The target is a bacterial SET domain-containing protein, from a family known for lysine methylation. The site is a run of loops and a short strand, rich in aromatic residues and flanked by helices carrying charged side chains.

Target sequence: MVYSAFVSDKKQKETKKFQVKRASRGAGLGLYTIAPFKKESFVIEYIGPVITSTKADKKGGKYLFDINSRWTIDGTIRSNIARYINHSCRPNCEAKVRGKLVKIYARRNISAGEELNYDYGKEYFDEFIKPIGCKCDACIKNHAADTQ

The starting design was a 93-residue helical minibinder: MTQEEARRRALRAIRRARREPVDFDELFDAYLAAEEAGLRDPRVLRRLYQLMVEAKAGEGDGQPPSLNRFKRARDYFRRAHGVDPRDVPVEEV

The two are predicted to dock like this:
């Protein structure tokens, strides 16, 4: 049985290390950690079937994670709670592509109760986030301080 | 699917988007159908691209970075018209 991501999935759901709840800045849902994480430690995997990008294009869905131009993770399965991780311009996590897996690591020490986030990338940011205004904590603090 | 069928599908989605939000998947599927049918109408394609961007932005946070479908749409527009659709003004259709 070739089933590696789905086995991890069940364990992540059952550990209750994370909590999905409404983000305080009105950005919809976010993923929060119950446990602390040390800098550089593994936090969570973005899980789902790995399919060709052509198949993903026809399948659709909002939780498609591009690995590269050929491969996409279909993260639609309910136990992929990593799908709730929001963007930040000063993130506490980093998503790393390892082969066809997407693993998320802590960029710094993370306290219990923090919202997890990673940088979605400049191209994504410029196209979809910047035009409607970024609501990550770093951008809200910077805009309030700058008043520009 | 014929070019006329792809055009009608695209125009239905565009008309509906005037009244209510339309899902990104429906908009991209209309664009993909246009590509597969060889429909090259720049006004229709540009309007669909604008709506795709608006729909993706309107989905809010909690999305993985997914650019492949936008890159495909931009690549087709460039093959058809020699320019990036983001550099073409949006027109009524």
């Amino acid at each position: 049985m070739v089933y590696s991501a789905f086995v991890s999935d069940k364990k992540q759901k059952e550990t209750k290390k994370f909590q999905v709840k409404r983000a305080s800045r009105g950005a919809g849902l976010g993923l929060y950690t119950i446990a602390p994480f040390k800098k550089e430690s593994f936090v969570i995997e973005y899980i789902g079937p790995v399919i060709t990008s052509t198949k993903a294009d026809k399948k659709g869905g909002k939780y498609l994670f591009d690995i590269n131009s050929r491969w996409t993770i279909d993260g639609t399965i309910r136990s992929n709670i990593a799908r709730y991780i929001n963007h930040s311009c000063r993130p506490n996590c980093e998503a790393k592509v390892r082969g066809k897996l997407v693993k998320i690591y802590a960029r710094r020490n993370i306290s219990a109760g923090e919202e997890l986030n990673y940088d979605y990338g400049k191209e994504y940011f410029d196209e979809f986030i910047k035009p409607i205004g970024c609501k990550c904590d770093a951008c809200i603090k910077n805009h309030a301080a700058d008043t520009q | 699917m014929t070019q006329e069928e792809a055009r009608r599908r695209a125009l239905r989605a565009i008309r509906r988007a005037r009244r209510e939000p339309v899902d990104f998947d429906e908009l991209f599927d209309a664009y993909l159908a246009a590509e597969e049918a060889g429909l090259r109408d720049p006004r229709v394609l540009r309007r669909l691209y604008q709506l795709m961007v608006e729909a993706k932005a309107g989905e809010g946070d909690g999305q993985p970075p997914s650019l492949n479908r936008f890159k495909r749409a931009r690549d087709y527009f460039r093959r058809a018209h020699g320019v990036d659709p983001r550099d073409v003004p949006v027109e009524e259709v």

Nothing was measured at the bench: every structure and outcome here came from computer prediction. Each round tested one mutation on the best design so far.

## Round 1: Arg74Ile

Arg74Ile left predicted binding essentially unchanged. Arg74, on the binder's fourth helix, had formed a salt bridge with target Glu123, whereas isoleucine made no lasting contact. That bridge apparently contributed little, and the mutation was not kept.

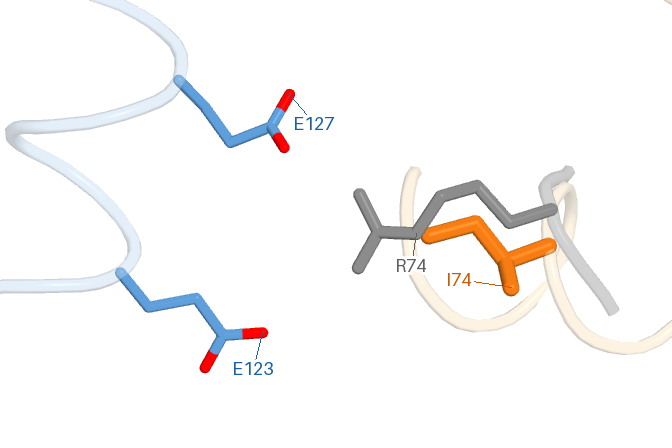
Arg74Ile near target Glu123 and Glu127, with the old side chain gray, the new one orange and target residues blue. In every panel, a dashed line is a polar contact in that particular model; the text goes by what most predictions agree on, which may be fewer bonds.

## Round 2: Asp25Thr

Computed binding went down with Asp25Thr. In the binder's second helix, aspartate had rested against target Gly60 and hydrogen-bonded to the backbone of Gly61. Threonine preserved the bond but lost the packing, perhaps because its branched shape fitted this loop less well.

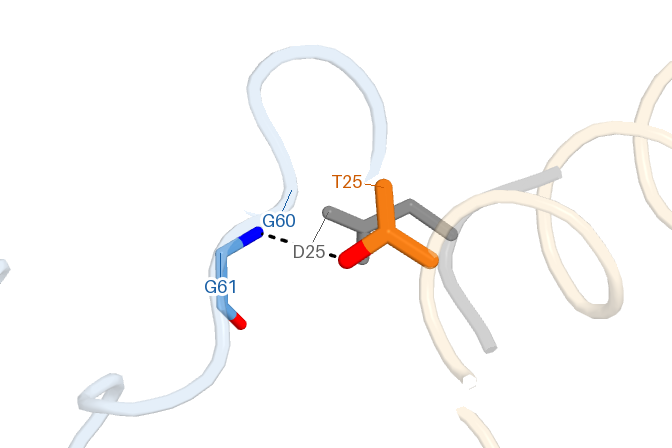
Asp25Thr beside target Gly60 and Gly61.

## Round 3: Leu67Arg

Leu67Arg made a far poorer predicted binder. From the fourth helix, leucine had nestled against target Glu123, Tyr124 and Phe128, while its backbone bonded to Asp66. With arginine, the complex could not be modelled reliably. A long, charged side chain probably suited this largely aromatic patch badly, despite the nearby glutamate.

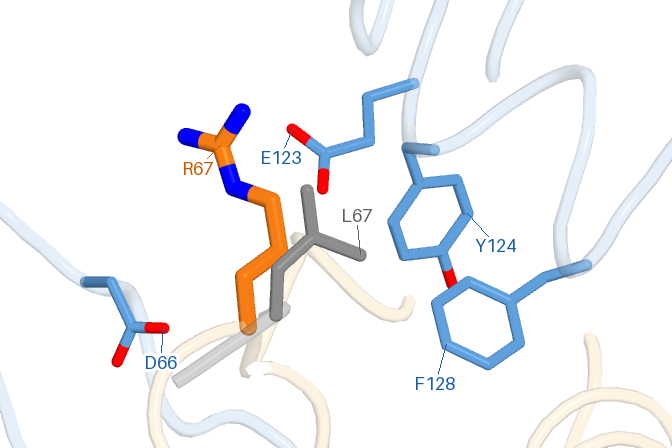
Leu67Arg with target Asp66, Glu123, Tyr124 and Phe128.

## Round 4: Asn68Arg

Predicted binding was stronger with Asn68Arg. The binder's asparagine, also in the fourth helix, had hydrogen-bonded to target Ser53, Asp66 and the backbone of the target's own Asn68. Arginine retained the main-chain bond to Asp66, lay against Ser53 and Asp57, and bonded to the backbones of Ser53 and Ser69. It also formed a salt bridge with Asp57, so a positive charge in this acidic area plausibly explained the gain. This became the best design so far.

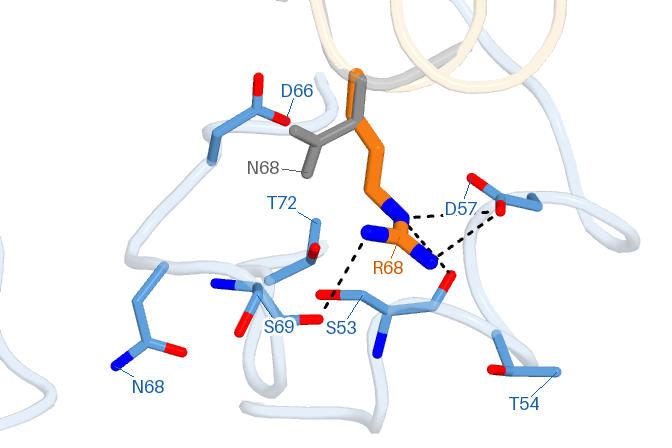
Asn68Arg among target Ser53, Asp57, Asp66, Asn68 and Ser69.

## Round 5: Phe70Tyr

Phe70Tyr came out far behind in the prediction. The phenylalanine, in the fourth helix, had leaned on target Phe128, and the tyrosine variant gave no trustworthy binding arrangement. Tyrosine adds only a hydroxyl, which may have lacked room or a hydrogen-bonding partner.

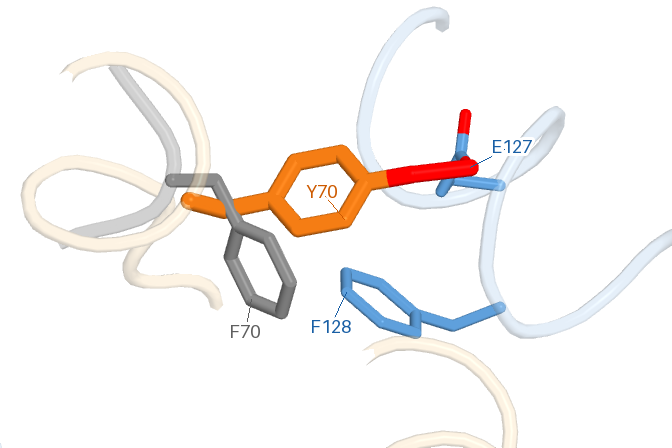
Phe70Tyr near target Glu127 and Phe128.

## Round 6: Asp61Asn

For Asp61Asn, the predicted effect was strongly negative. In the binder loop between the third and fourth helices, aspartate had touched target Ala27 and Asn86; asparagine touched only Asn86. Other contacts went too, including binder Phe28 against target Asp57, although binder Glu59 now met target Lys62. Losing the negative charge may have mattered, but the contacts did not fully explain so large a drop.

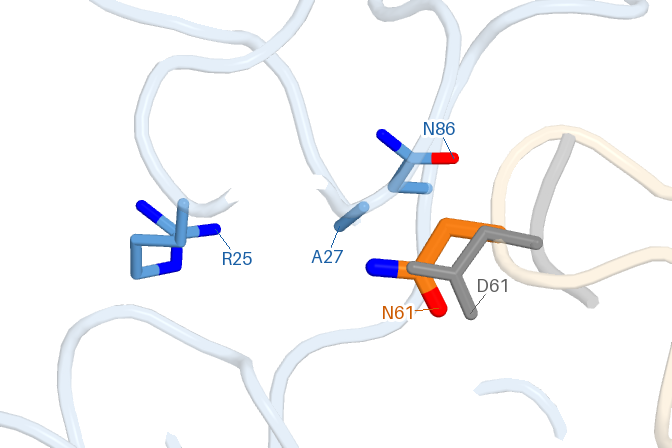
Asp61Asn with target Arg25, Ala27 and Asn86.

## Round 7: Ser66Asn

Ser66Asn weakened predicted binding. The serine, at the end of the same loop, had hydrogen-bonded to target Asp66. Asparagine did so too, while also pressing against Leu64 and Asp66 and bonding to the Leu64 backbone. However, binder Arg68 lost its bond to target Ser69, suggesting that the larger residue disturbed its neighbour.

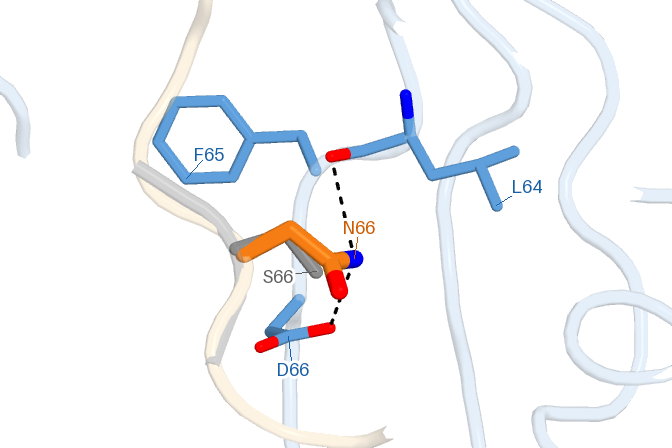
Ser66Asn alongside target Leu64, Phe65 and Asp66.

## Round 8: Asp29His

Computed binding went up with Asp29His. The aspartate in the second helix had made no consistent target contact, whereas histidine hydrogen-bonded to the backbones of target Asp57 and Lys58. Elsewhere, binder Ala57 settled against target Phe128, and binder Arg68 stopped packing against target Asp57. Histidine can donate hydrogen bonds to exposed carbonyls, which a charged aspartate cannot, and that probably helped. The mutation was carried forward alongside Asn68Arg.

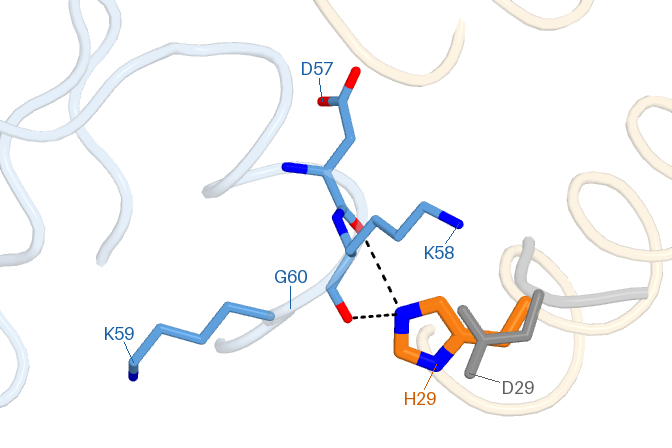
Asp29His next to target Asp57, Lys58, Lys59 and Gly60.

## Round 9: Lys56Arg

The Lys56Arg variant was a poorer predicted binder. Lysine, in the third helix, had lain against target Phe128. Arginine held that contact and added a hydrogen bond to Tyr124, while binder Tyr49 and Lys71 picked up polar contacts with target Glu127 and Glu123, respectively. These additions left the decline unexplained.

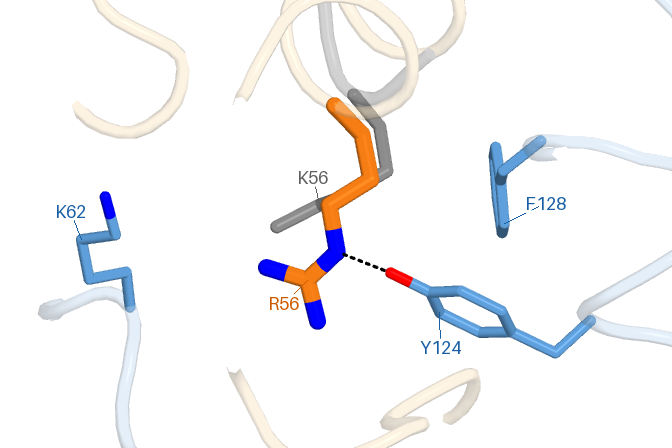
Lys56Arg with target Lys62, Tyr124 and Phe128.

## Round 10: Gly60Pro

With Gly60Pro, predicted binding was weaker. The binder's loop glycine had no persistent target contact, and proline merely grazed target Ala27 and Gly28. Proline restricts the backbone far more than glycine, so it may have hindered the loop from taking its bound shape.

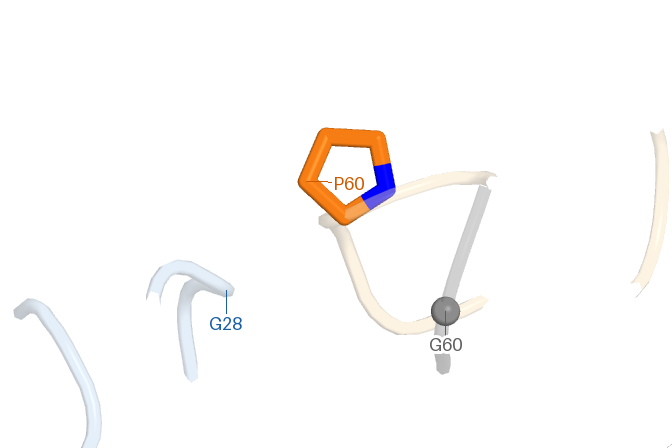
Gly60Pro near target Gly28, with the old binder laid onto the new pose.

## Round 11: Ala57Met

Ala57Met had a negative predicted effect. Alanine, in the third helix, had contacted target Phe128, and methionine reached Pro131 and Ile132 as well. The extra hydrophobic contact did not pay off, possibly because a bulky, flexible side chain was costly to accommodate.

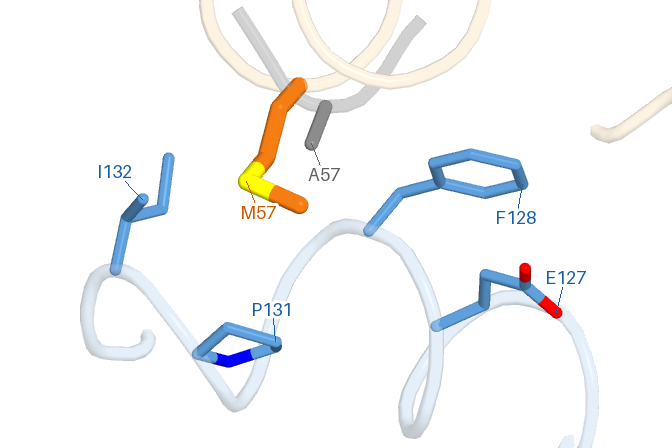
Ala57Met facing target Phe128, Pro131 and Ile132.

## Round 12: Pro64Ala

Pro64Ala came out ahead in the prediction. The binder's loop proline had sat against target Tyr46, Tyr63, Leu64 and Phe65. Alanine gave up Tyr46 but gained a backbone-to-backbone hydrogen bond with Lys62. Unlike proline, alanine has an amide hydrogen to donate, a likely reason for the improvement.

Nearby, binder Gln63 bonded to target Tyr124 and binder Pro65 met target Phe65. Binder Arg68 regained its packing against target Asp57 but lost its main-chain bond to Asp66. Pro64Ala joined the best design so far.

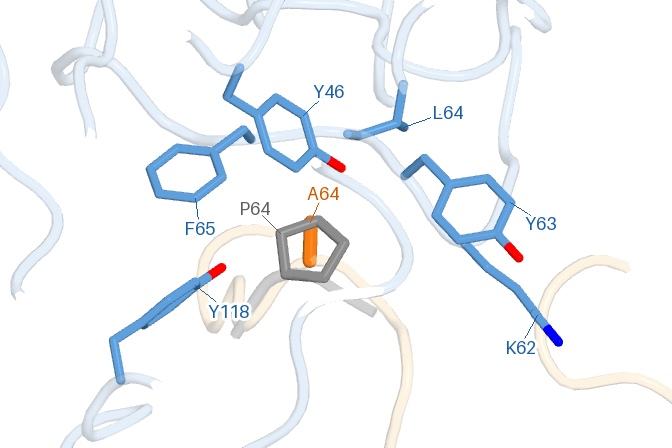
Pro64Ala among target Tyr46, Lys62, Tyr63, Leu64 and Phe65.

## Round 13: Arg72Gln

Computed binding fell sharply with Arg72Gln. Arginine, in the fourth helix, had formed a salt bridge with target Asp57, which the shorter, neutral glutamine only brushed. Binder Arg68 also lost its bond to target Ser69. Unlike the bridge removed in round 1, this one appeared to be an anchor.

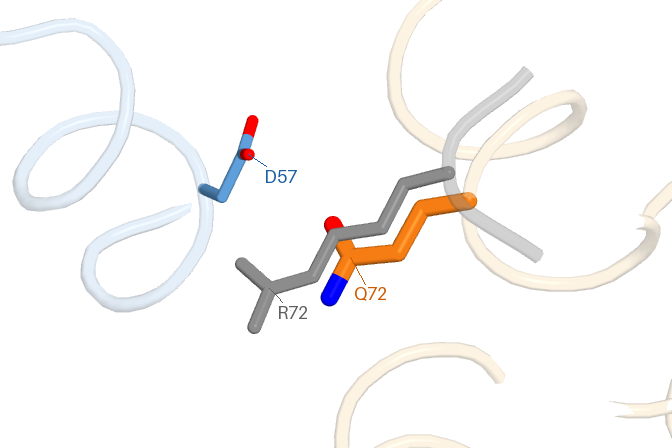
Arg72Gln opposite target Asp57.

## Round 14: Lys56Arg

Tried on the design now carrying Ala64, Lys56Arg again lowered predicted binding. Arginine touched target Phe128 as lysine had, this time without the bond to Tyr124. The contacts gave no clear cause, though the repeat suggested that the slimmer lysine fitted better.

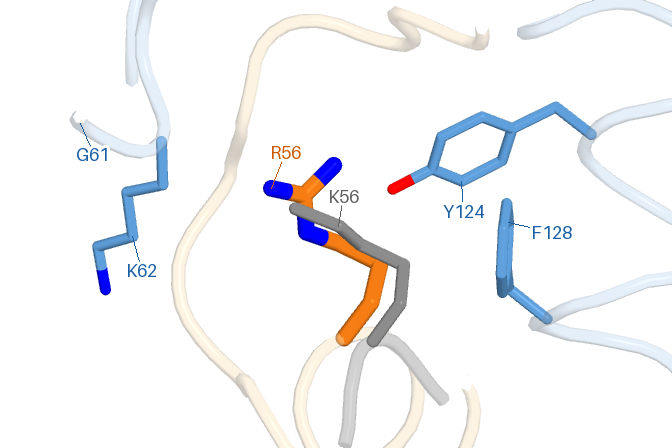
Lys56Arg near target Gly61, Lys62, Tyr124 and Phe128.

## Round 15: Pro85Ile

Pro85Ile made no appreciable difference to predicted binding. Neither residue engaged the target from this loop near the binder's C-terminus. A salt bridge appeared between binder Asp61 and target Arg25 without evident benefit, and proline stayed.

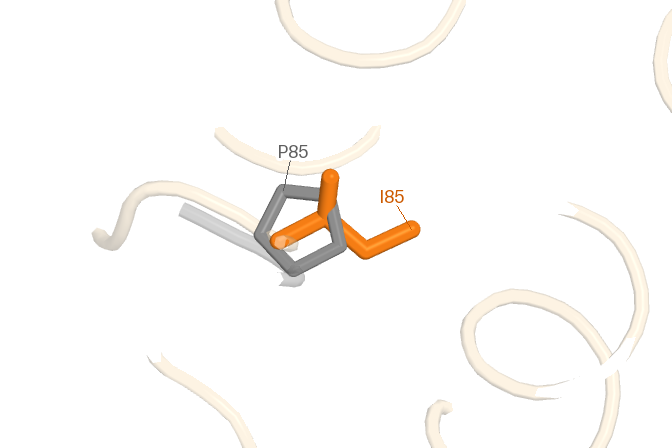
Pro85Ile, with no target residue close enough to be drawn.

## Round 16: Arg68Asp

Predicted binding was much weaker with Arg68Asp. The binder lost arginine's contacts with target Ser53 and Ser69 and its salt bridge to Asp57. Aspartate made a main-chain bond to target Asp66, but also put its negative charge beside that residue's own. Repulsion probably compounded the lost attraction, consistent with the order at this position: arginine, then asparagine, then aspartate.

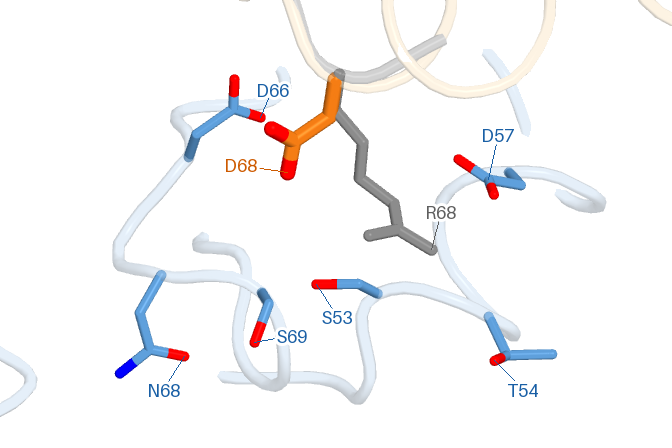
Arg68Asp with target Ser53, Asp57, Asp66 and Ser69.

## What this target wants

The best design overall combined Asp29His, Pro64Ala and Asn68Arg. It was a far better predicted binder than the start, with a confidently modelled interface.

Final sequence: MTQEEARRRALRAIRRARREPVDFDELFHAYLAAEEAGLRDPRVLRRLYQLMVEAKAGEGDGQAPSLRRFKRARDYFRRAHGVDPRDVPVEEV

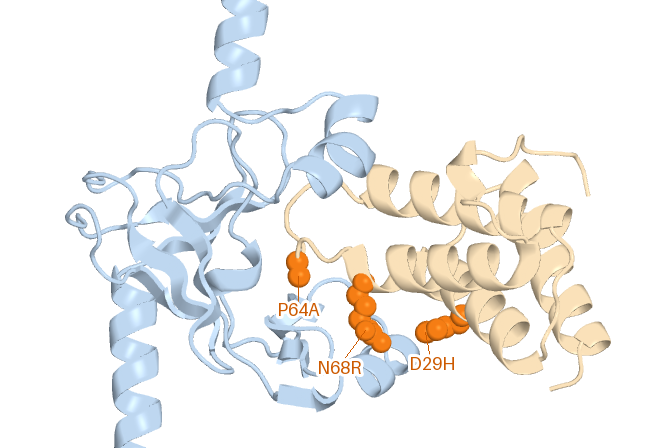
The final complex, with the target pale blue, the binder pale orange and side chains that differ from the start as orange spheres.

The predictions favored positive charge facing target Asp57, supplied by binder Arg68 and Arg72, and a hydrogen-bond donor such as His29 near the backbone of target Asp57 and Lys58. Around target Phe128, they favored nonpolar Leu67 and Phe70 on the binder, with a small Ala57 and lysine at 56.

In the binder's central loop, the preferred residues were a flexible Gly60, an acidic Asp61, a compact Ser66 and an Ala64 free to bond through its backbone. Binder Pro65, which lay among the target's aromatic rings, was never varied. Aspartate beat threonine at binder position 25, while positions 74 and 85 tolerated isoleucine.

The predictions argued against an acidic residue at binder position 68, a neutral amide at 61 or 72, and added charge or polarity at 67 or 70. They also discouraged enlarging side chains just to reach more of the target, since doing so at 56, 57 and 66 reduced computed binding.